# Design review: a minibinder against Streptomyces phosphoenolpyruvate–glycerone phosphotransferase

The target was phosphoenolpyruvate–glycerone phosphotransferase from Streptomyces, or possibly a single domain of it.

Target sequence: MTPLVGIVLVSHSAEIALGVKSLVEQLGCGRVVVATAGGTDDGRMGTSYSGVLDALRTADAGAGVLVLPDLGSSVLTARLVLEDHPGTHAVMADAPFVEGAVAATVTAASGADLSTVVKEAEEARHISKF

Starting binder sequence: MRRPSRREADEMERKVERLMAEVENPVEVFALRVIRKQIRSSNPEIMRGAFELAEEYRERFRERERERERERER

In silico complex, binder last:
């Protein structure tokens, strides 16, 4: 089995992260690992450093991990985790949270490498809602 | 691996567009728009993967429709 790029969704809300995971994981046809980190360790709004690290380890199947944060505090926490673990094959994408997750999951399912998955997730910003 | 021809890409794009018109789930419609874009990718690995994925989405849709027909007949 050729490993596929994994996806980590990072949110200030556990419910937001799990909702987006539920939307996209069936789009990967059972082949793409989508992991989430959302909320603090005590269940409040915010982002857990250890939650992000655990999600990275869960999602990494050997082809790297796309990290997709929703808002500013999620970005900061994800950045710190990646800086503290430079051997992790992971890249944070600057992409719309929902649209980027869809594009990333579909692209990962097609067998694309990490740089391609990141590019396609970021390109989702150009898809018009109207 | 042989690169799909322009004709093959045109045909697959039309199949994806027909599926987009029939699928009710808007998240799946959005995913099909991504697949349609990738059918025209200059990267042959992305293009091949998009062809394979489009066929899988089409097969899953046909399976769902057959299941719905069985349920109506009961």
């Amino acid at each position: 089995m050729t490993p596929l790029v994994g996806i980590v969704l990072v949110s200030h809300s556990a419910e937001i992260a799990l909702g987006v995971k539920s939307l996209v994981e069936q789009l990967g046809c059972g082949r793409v690992v989508v992991a989430t980190a959302g909320g603090t360790d005590d269940g409040r709004m915010g982002t857990s450093y250890s939650g992000v690290l655990d999600a990275l380890r869960t999602a990494d199947a050997g082809a790297g991990v796309l990290v997709l944060p929703d808002l500013g505090s999620s970005v900061l926490t994800a950045r710190l985790v990646l800086e503290d673990h430079p051997g992790t094959h992971a890249v944070m994408a600057d992409a719309p949270f929902v649209e980027g997750a869809v594009a990333a999951t579909v692209t990962a399912a097609s067998g694309a490498d990490l740089s391609t998955v990141v590019k396609e997730a970021e390109e989702a910003r150009h898809i018009s809602k109207f | 691996m042989r690169r799909p021809s322009r004709r093959e890409a045109d045909e697959m794009e039309r199949k994806v567009e027909r599926l987009m018109a029939e699928v009710e789930n808007p998240v799946e419609v959005f995913a099909l728009r991504v697949i349609r874009k990738q059918i025209r990718s200059s990267n042959p690995e992305i293009m091949r993967g998009a062809f394979e994925l489009a066929e899988e989405y089409r097969e899953r849709f046909r399976e769902r429709e057959r299941e719905r027909e069985r349920e109506r007949e009961r």

Every structure and outcome described here came from a model's prediction, and none was measured in an experiment.

## Helix 2 and the target's L27, A103 and V106

The first variant combined A31S and I35E in the binder's helix 2, and the prediction was for greatly reduced binding. In the starting design, A31 had rested against the target's L27, and I35 against the target's V106. After the swaps, the binder could not be placed reliably on the target, so there were no new contacts to inspect. Serine and glutamate both favor water, and burying them against hydrocarbon side chains was probably costly, though their separate effects were unknown. The starting design remained the running best.

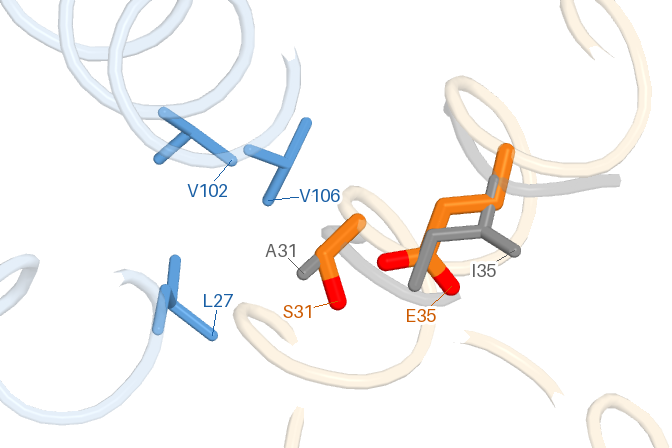
The binder's A31S and I35E, with old side chains in gray, new ones in orange and the target's L27, V102 and V106 in blue. The close-ups each come from a single predicted structure, whose polar contacts are dashed; the text goes by what most predictions agree on, which may be fewer bonds.

E28A with V34G, also in helix 2, was expected to weaken the complex severely. E28 had only grazed the target's L27, whereas V34 had sat against the target's A103 and V106. Again no dependable bound arrangement emerged. Glycine removes the side chain and tends to loosen a helix, which made V34G the likelier cause, although it was never tried alone. Neither swap was kept.

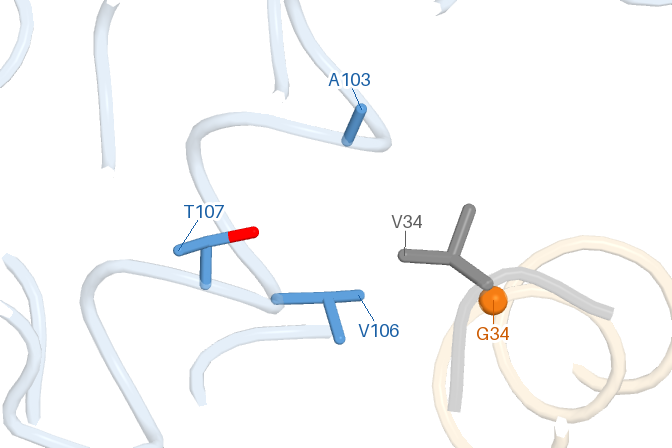
The binder's V34G, shown with the target's A103, V106 and T107.

With E28I and A31I in helix 2 and R60Q in helix 3, binding was likely to be far poorer. Beforehand, A31 had lain against the target's L27, E28 had brushed it, and R60 had leaned on the target's C29. The variant's placement was too uncertain to read. Isoleucine keeps position 31 nonpolar but may have been too bulky for a space that suited alanine. The other swaps could also have contributed, and all three were dropped.

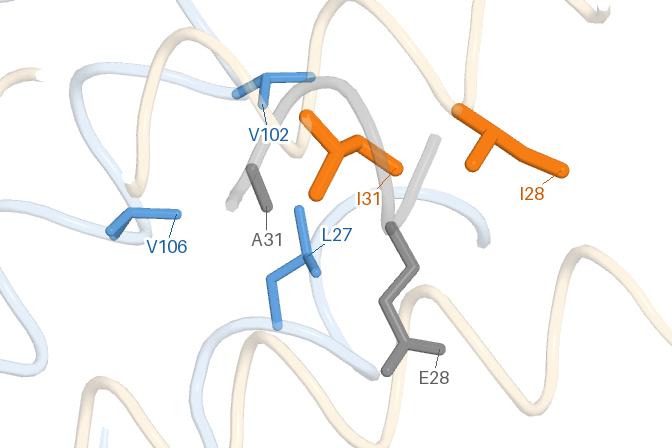
The binder's A31I and E28I, shown with the target's L27, V102 and V106.

## Around the target's T107 to A112

The next variant carried Q38H in helix 2 with G49R and A50G in helix 3, and the predicted call was reduced binding. H38 still touched the target's T107 but lacked the hydrogen bond that Q38 had made. R49 turned a faint contact with the target's S110 into packing and a backbone hydrogen bond, while G50 lost alanine's light touch on that residue.

Farther along helix 3, R60 gained a hydrogen bond to the backbone of the target's L27. However, L53 left the target's A109, and E56 lost both its contact with the target's C29 and its salt bridge to the target's R31. Helix 3 may have shifted, giving up more than it gained. The starting design stayed in place.

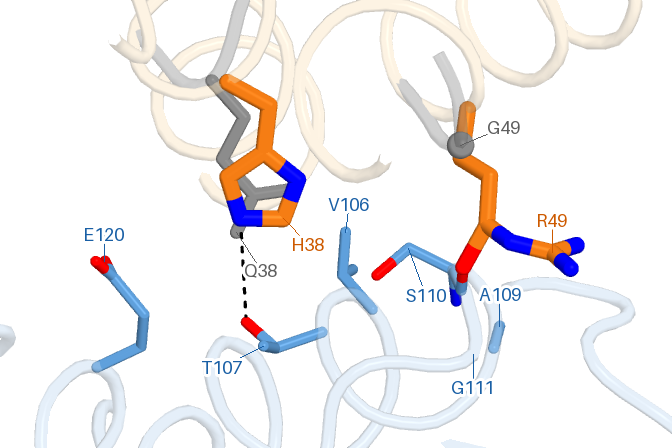
The binder's Q38H and G49R, with target residues including T107, A109 and S110.

R6E in helix 1, V27A in helix 2 and I46P in helix 3 were together expected to strengthen the complex. Position 6 had no lasting contact with the target in either form. The smaller A27 kept valine's contact with the target's L27 but let go of the target's L23, and P46 met the target's A112 where isoleucine had met T116.

Other binder residues adjusted too. K37 settled against the target's E120, L53 moved from the target's V106 to its C29 and R31, and Q38 lost its hydrogen bond to the target's T107. Proline is often comfortable near the start of a helix, and the smaller side chains may have allowed a better seating, but no single swap could be credited. All three entered the new running best.

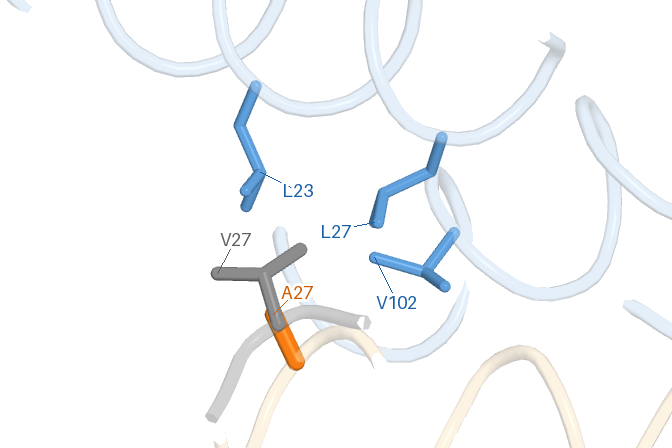
The binder's V27A, shown with the target's L23, L27 and V102.

Once E45R was made in helix 3, binding was predicted to be far better. Glutamate had only skimmed the target's T2, S110 and G111. Arginine lay against the target's T2 and G111 and formed hydrogen bonds to the backbone of T2, P3 and G111, all in loops. Its long side chain ends in a group that can donate hydrogen bonds to backbone carbonyls, which glutamate's carboxylate cannot, and this probably explained the gain. The swap was made alone, so the credit was its own, and it was carried forward.

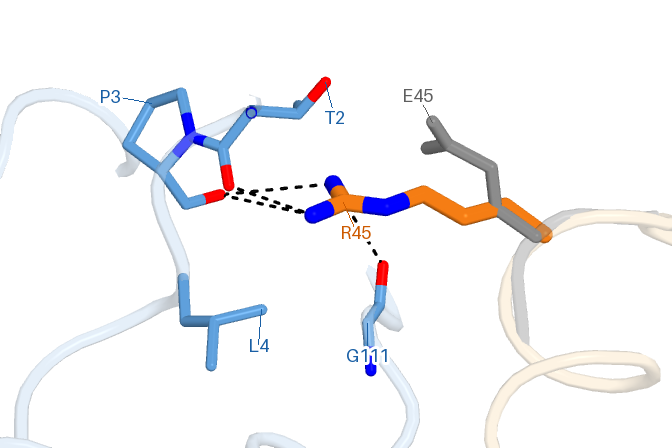
The binder's E45R, shown with the target's T2, P3, L4 and G111.

## The target's R31, V102 and T107

For E52Q in helix 3, the prediction was essentially no change in binding. E52 had formed a salt bridge with the target's R31, which the neutral glutamine scarcely reached, while the binder's P46 picked up a contact with the target's S110. The bridge seemed dispensable, perhaps because the binder's E56 could also pair with that arginine. The running best kept E52.

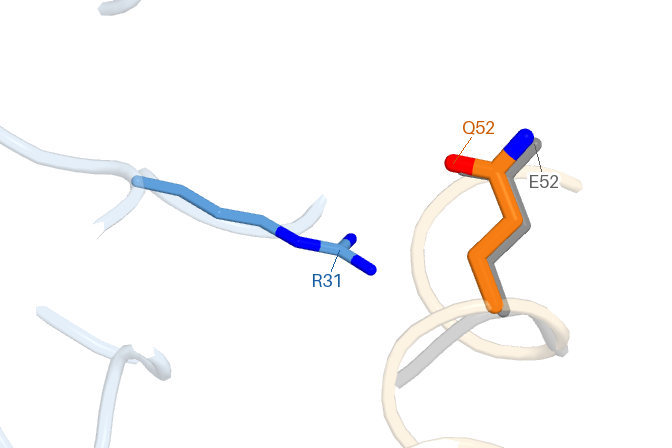
The binder's E52Q, shown with the target's R31.

F30L and Q38L, both in helix 2, were expected to make the complex stronger. L30 met the same target residues as phenylalanine had: E99, V102 and I127. Q38 had by then been making only glancing contact with the target's T107, S110 and E120, whereas L38 rested against T107. The binder's A27 also regained the target's L23. Leucine plausibly suited the methyl group of threonine better than a loosely held amide did, although an easier fit at position 30 could have mattered as much. Both swaps joined the running best.

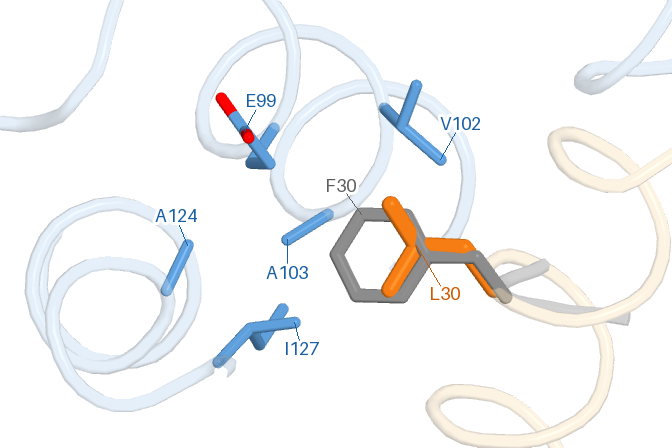
The binder's F30L, with target residues including E99, V102 and I127.

## The binder's helices and connecting loop

With N25D in a loop, I39L in helix 2 and E73G at the far end of helix 3, predicted binding was comparable to that of the running best. None of these positions held a steady contact with the target before or after, which fitted the result. The swaps were not kept.

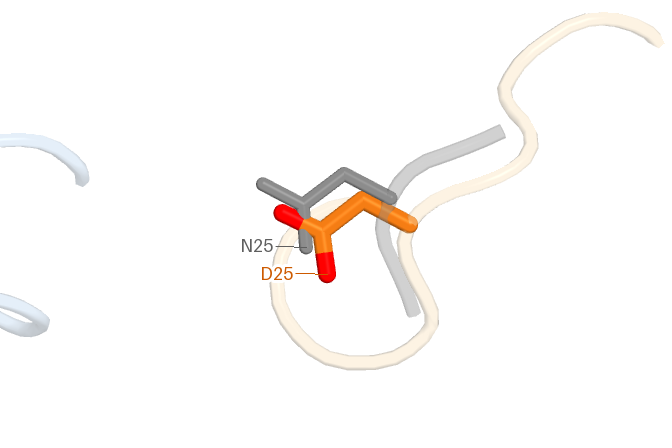
The binder's N25D, with no target residue near enough to draw.

V29A in helix 2 came next, and was predicted to do little to binding. Although it neighbored L30 in sequence, neither valine nor alanine engaged the target. Successive side chains in a helix point in different directions, so a neighbor of an interface residue can miss the interface entirely. V29 stayed.

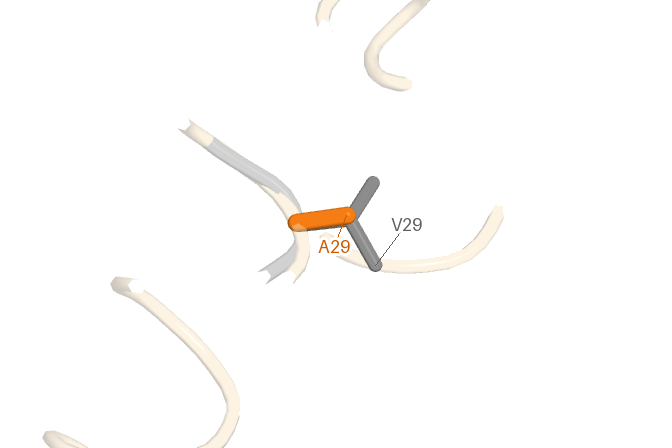
The binder's V29A, with no target residue in drawing range.

R48H in helix 3 was expected to leave the complex much as it was. Neither side chain made a persistent contact with the target, so arginine's length and charge apparently added little at this position. The running best retained R48.

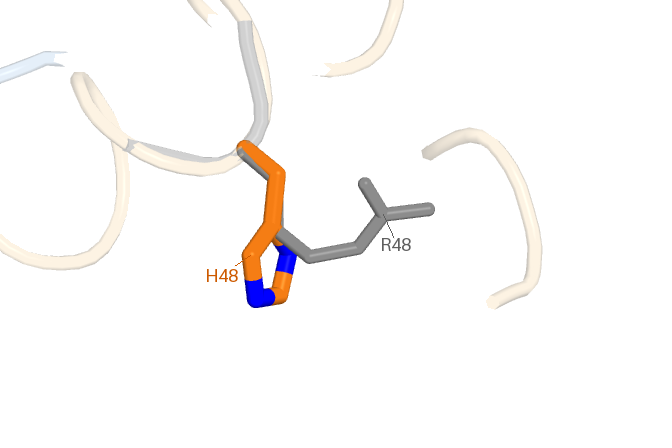
The binder's R48H, with no target residue close enough to appear.

When R33K was made in helix 2, binding was likely to be comparable. Arginine had just reached the target's I127, and lysine preserved the positive charge while losing that marginal contact. So light a touch was probably worth little, and the swap was not adopted.

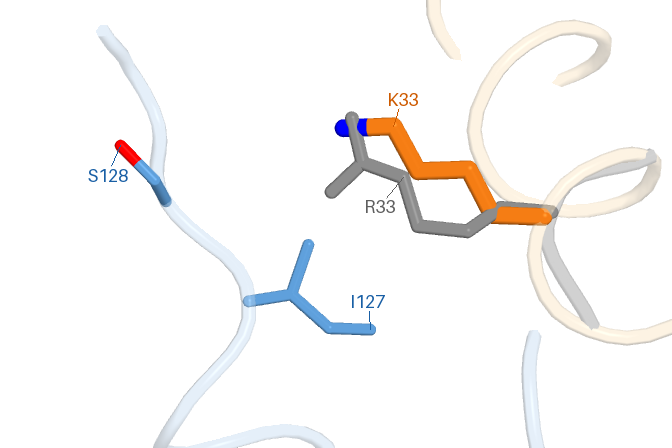
The binder's R33K, shown with the target's I127 and S128.

The predicted call on A9V, in helix 1, was no real effect on binding. Position 9 stayed clear of the target with either residue, leaving the extra nonpolar bulk no target surface to cover. A9 was retained.

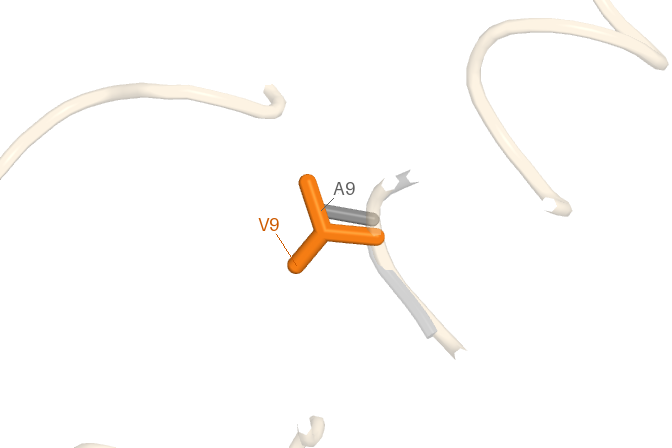
The binder's A9V, with no target residue near enough to show.

## The target's L27, C29 and R31 and their surroundings

L53I with Y57L, both in helix 3, was expected to weaken the complex. L53 had spanned the target's C29, R31, A109 and S110, but isoleucine reached only A109 and S110. Y57 had lain against the target's L27 and C29 and formed a hydrogen bond to the backbone of L27. Leucine, shorter and without a hydroxyl, held only C29. The binder's R60 gained a contact with the target's C29, which apparently did not compensate. Both swaps were set aside.

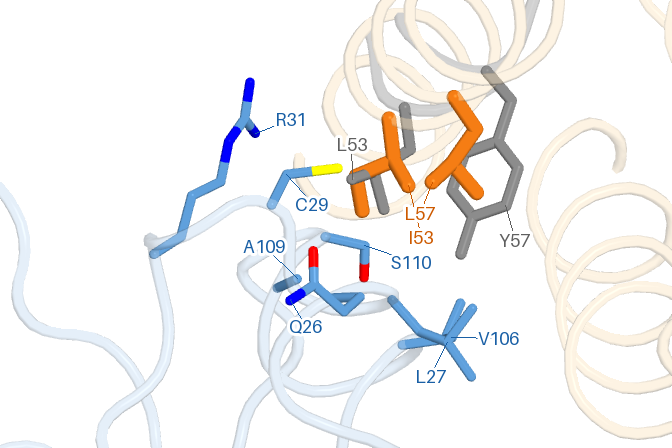
The binder's L53I and Y57L, with target residues including L27, C29, R31, A109 and S110.

With L53V alone, binding was likely to be poorer. Valine kept the target's A109 but lost C29, R31 and S110. Both valine and isoleucine branch next to the backbone, whereas leucine branches one carbon farther out and is also more at home in a helix. Shape therefore seemed to matter here beyond nonpolar character. This variant isolated the value of L53, which stayed, but left open how much Y57L had cost.

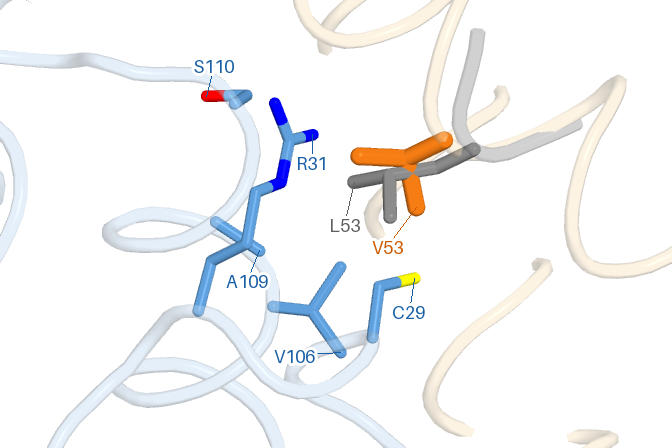
The binder's L53V, with target residues including C29, R31, A109 and S110.

The loop swap N25D was then tried by itself, and the prediction was about the same binding. Neither asparagine nor aspartate was in regular contact with the target, and the result agreed with the earlier variant that had included this swap. N25 remained.

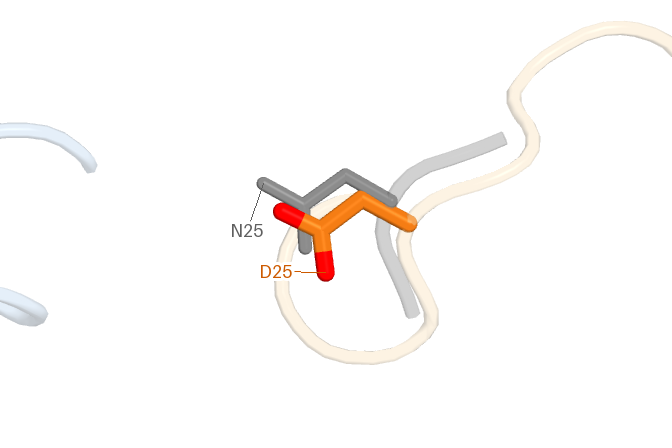
The binder's N25D as a single swap, with no target residue close enough to draw.

R58M in helix 3 was expected to leave the strength of the complex about unchanged. Unlike the adjacent Y57, position 58 had no stable partner on the target, whether charged or nonpolar. The swap was not carried forward.

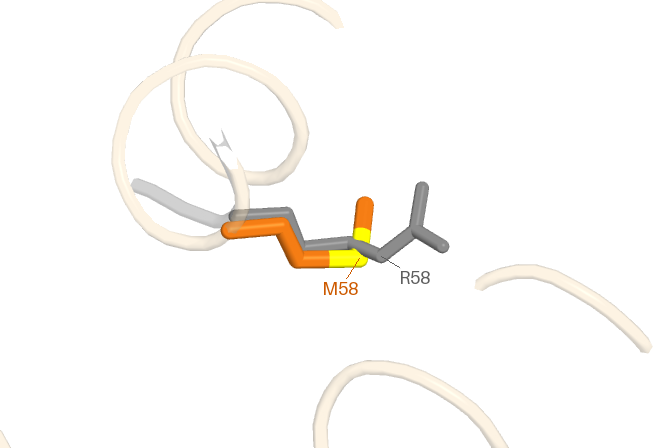
The binder's R58M, with no target residue within drawing distance.

## The two ends of helix 2

With E28R and L38H in helix 2, predicted binding was far poorer. E28 had brushed the target's L27, and arginine made similarly faint contact with the target's Q26 and L27. Histidine exchanged leucine's packing against the target's T107 for a hydrogen bond, and also leaned on the target's E120.

These contacts did not explain so large a drop. Partly burying a polar ring may have cost more than the hydrogen bond returned, or the charge reversal at position 28 may have been unfavorable. The running best kept E28 and L38.

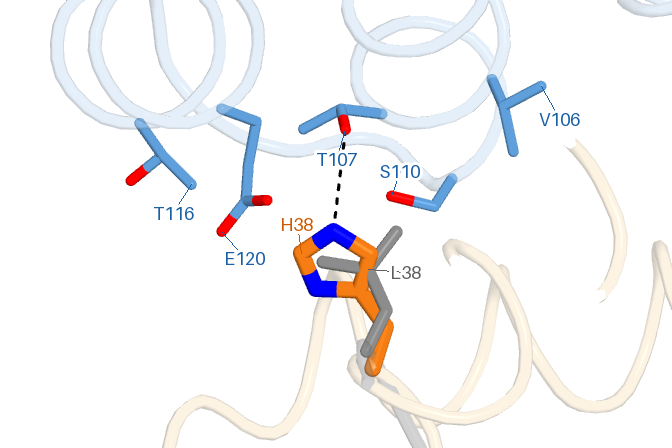
The binder's L38H, with target residues including T107, S110 and E120.

For I39L in helix 2 with S42A in the following loop, the predicted call was no appreciable change in binding. Both were modest swaps at positions without sustained target contact before or after, and neither was kept.

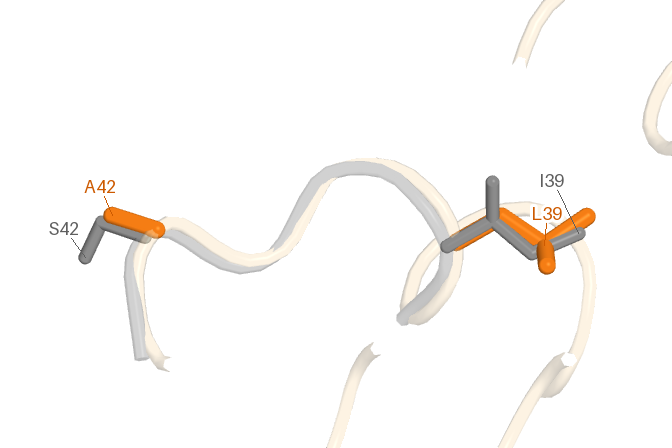
The binder's I39L and S42A, with no target residue near enough to be included.

## The interface as a whole

The best design overall carried R6E, V27A, F30L, Q38L, E45R and I46P. It was predicted to bind far better than the starting design, and its interface was modelled with confidence.

Final binder sequence: MRRPSEREADEMERKVERLMAEVENPAEVLALRVIRKLIRSSNPRPMRGAFELAEEYRERFRERERERERERER

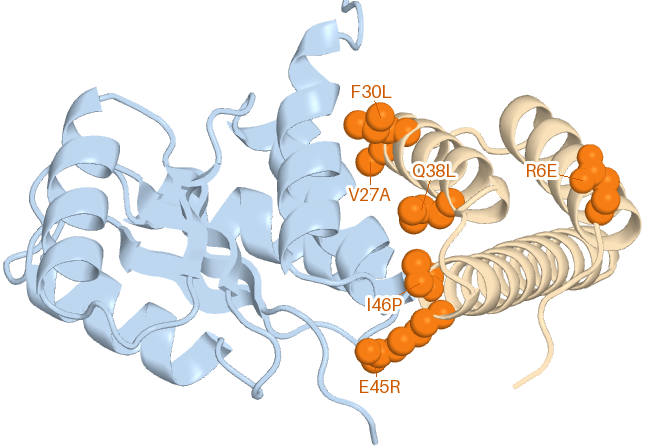
The whole final complex, with the target in pale blue, the binder in pale orange and side chains that differ from the start as orange spheres.

The predictions favored a nonpolar face on the binder's helix 2. Small alanines at 27 and 31 met the target's L23 and L27, and leucine at 30 met the target's E99, V102 and I127. V34 and I35 covered the target's A103 and V106 patch, and leucine at 38 lay on the target's T107. Beside this face, K37 formed a salt bridge with the target's E120, though it was never varied.

On helix 3, the clearest preferences were arginine at 45, hydrogen bonded to the backbone of the target's P3 and G111, and leucine at 53, reaching from the target's C29 and R31 to its A109 and S110. Proline at 46 against the target's A112 and tyrosine at 57 against its L27 and C29 were supported only by combined swaps. E52 and E56 paired with the target's R31, although the charge at 52 appeared optional, and R60 bonded to the backbone of the target's Q26.

The predictions argued against valine at 53. With less certainty about the individual swaps, they also disfavored variants with polar residues at 31 and 35, extra bulk at 31, glycine at 34, histidine at 38, or isoleucine at 53 together with leucine at 57. Every variant that replaced E28 fared far worse, but each also changed a closer contact, so its role remained unresolved. Variants confined to positions away from the target left predicted binding about the same.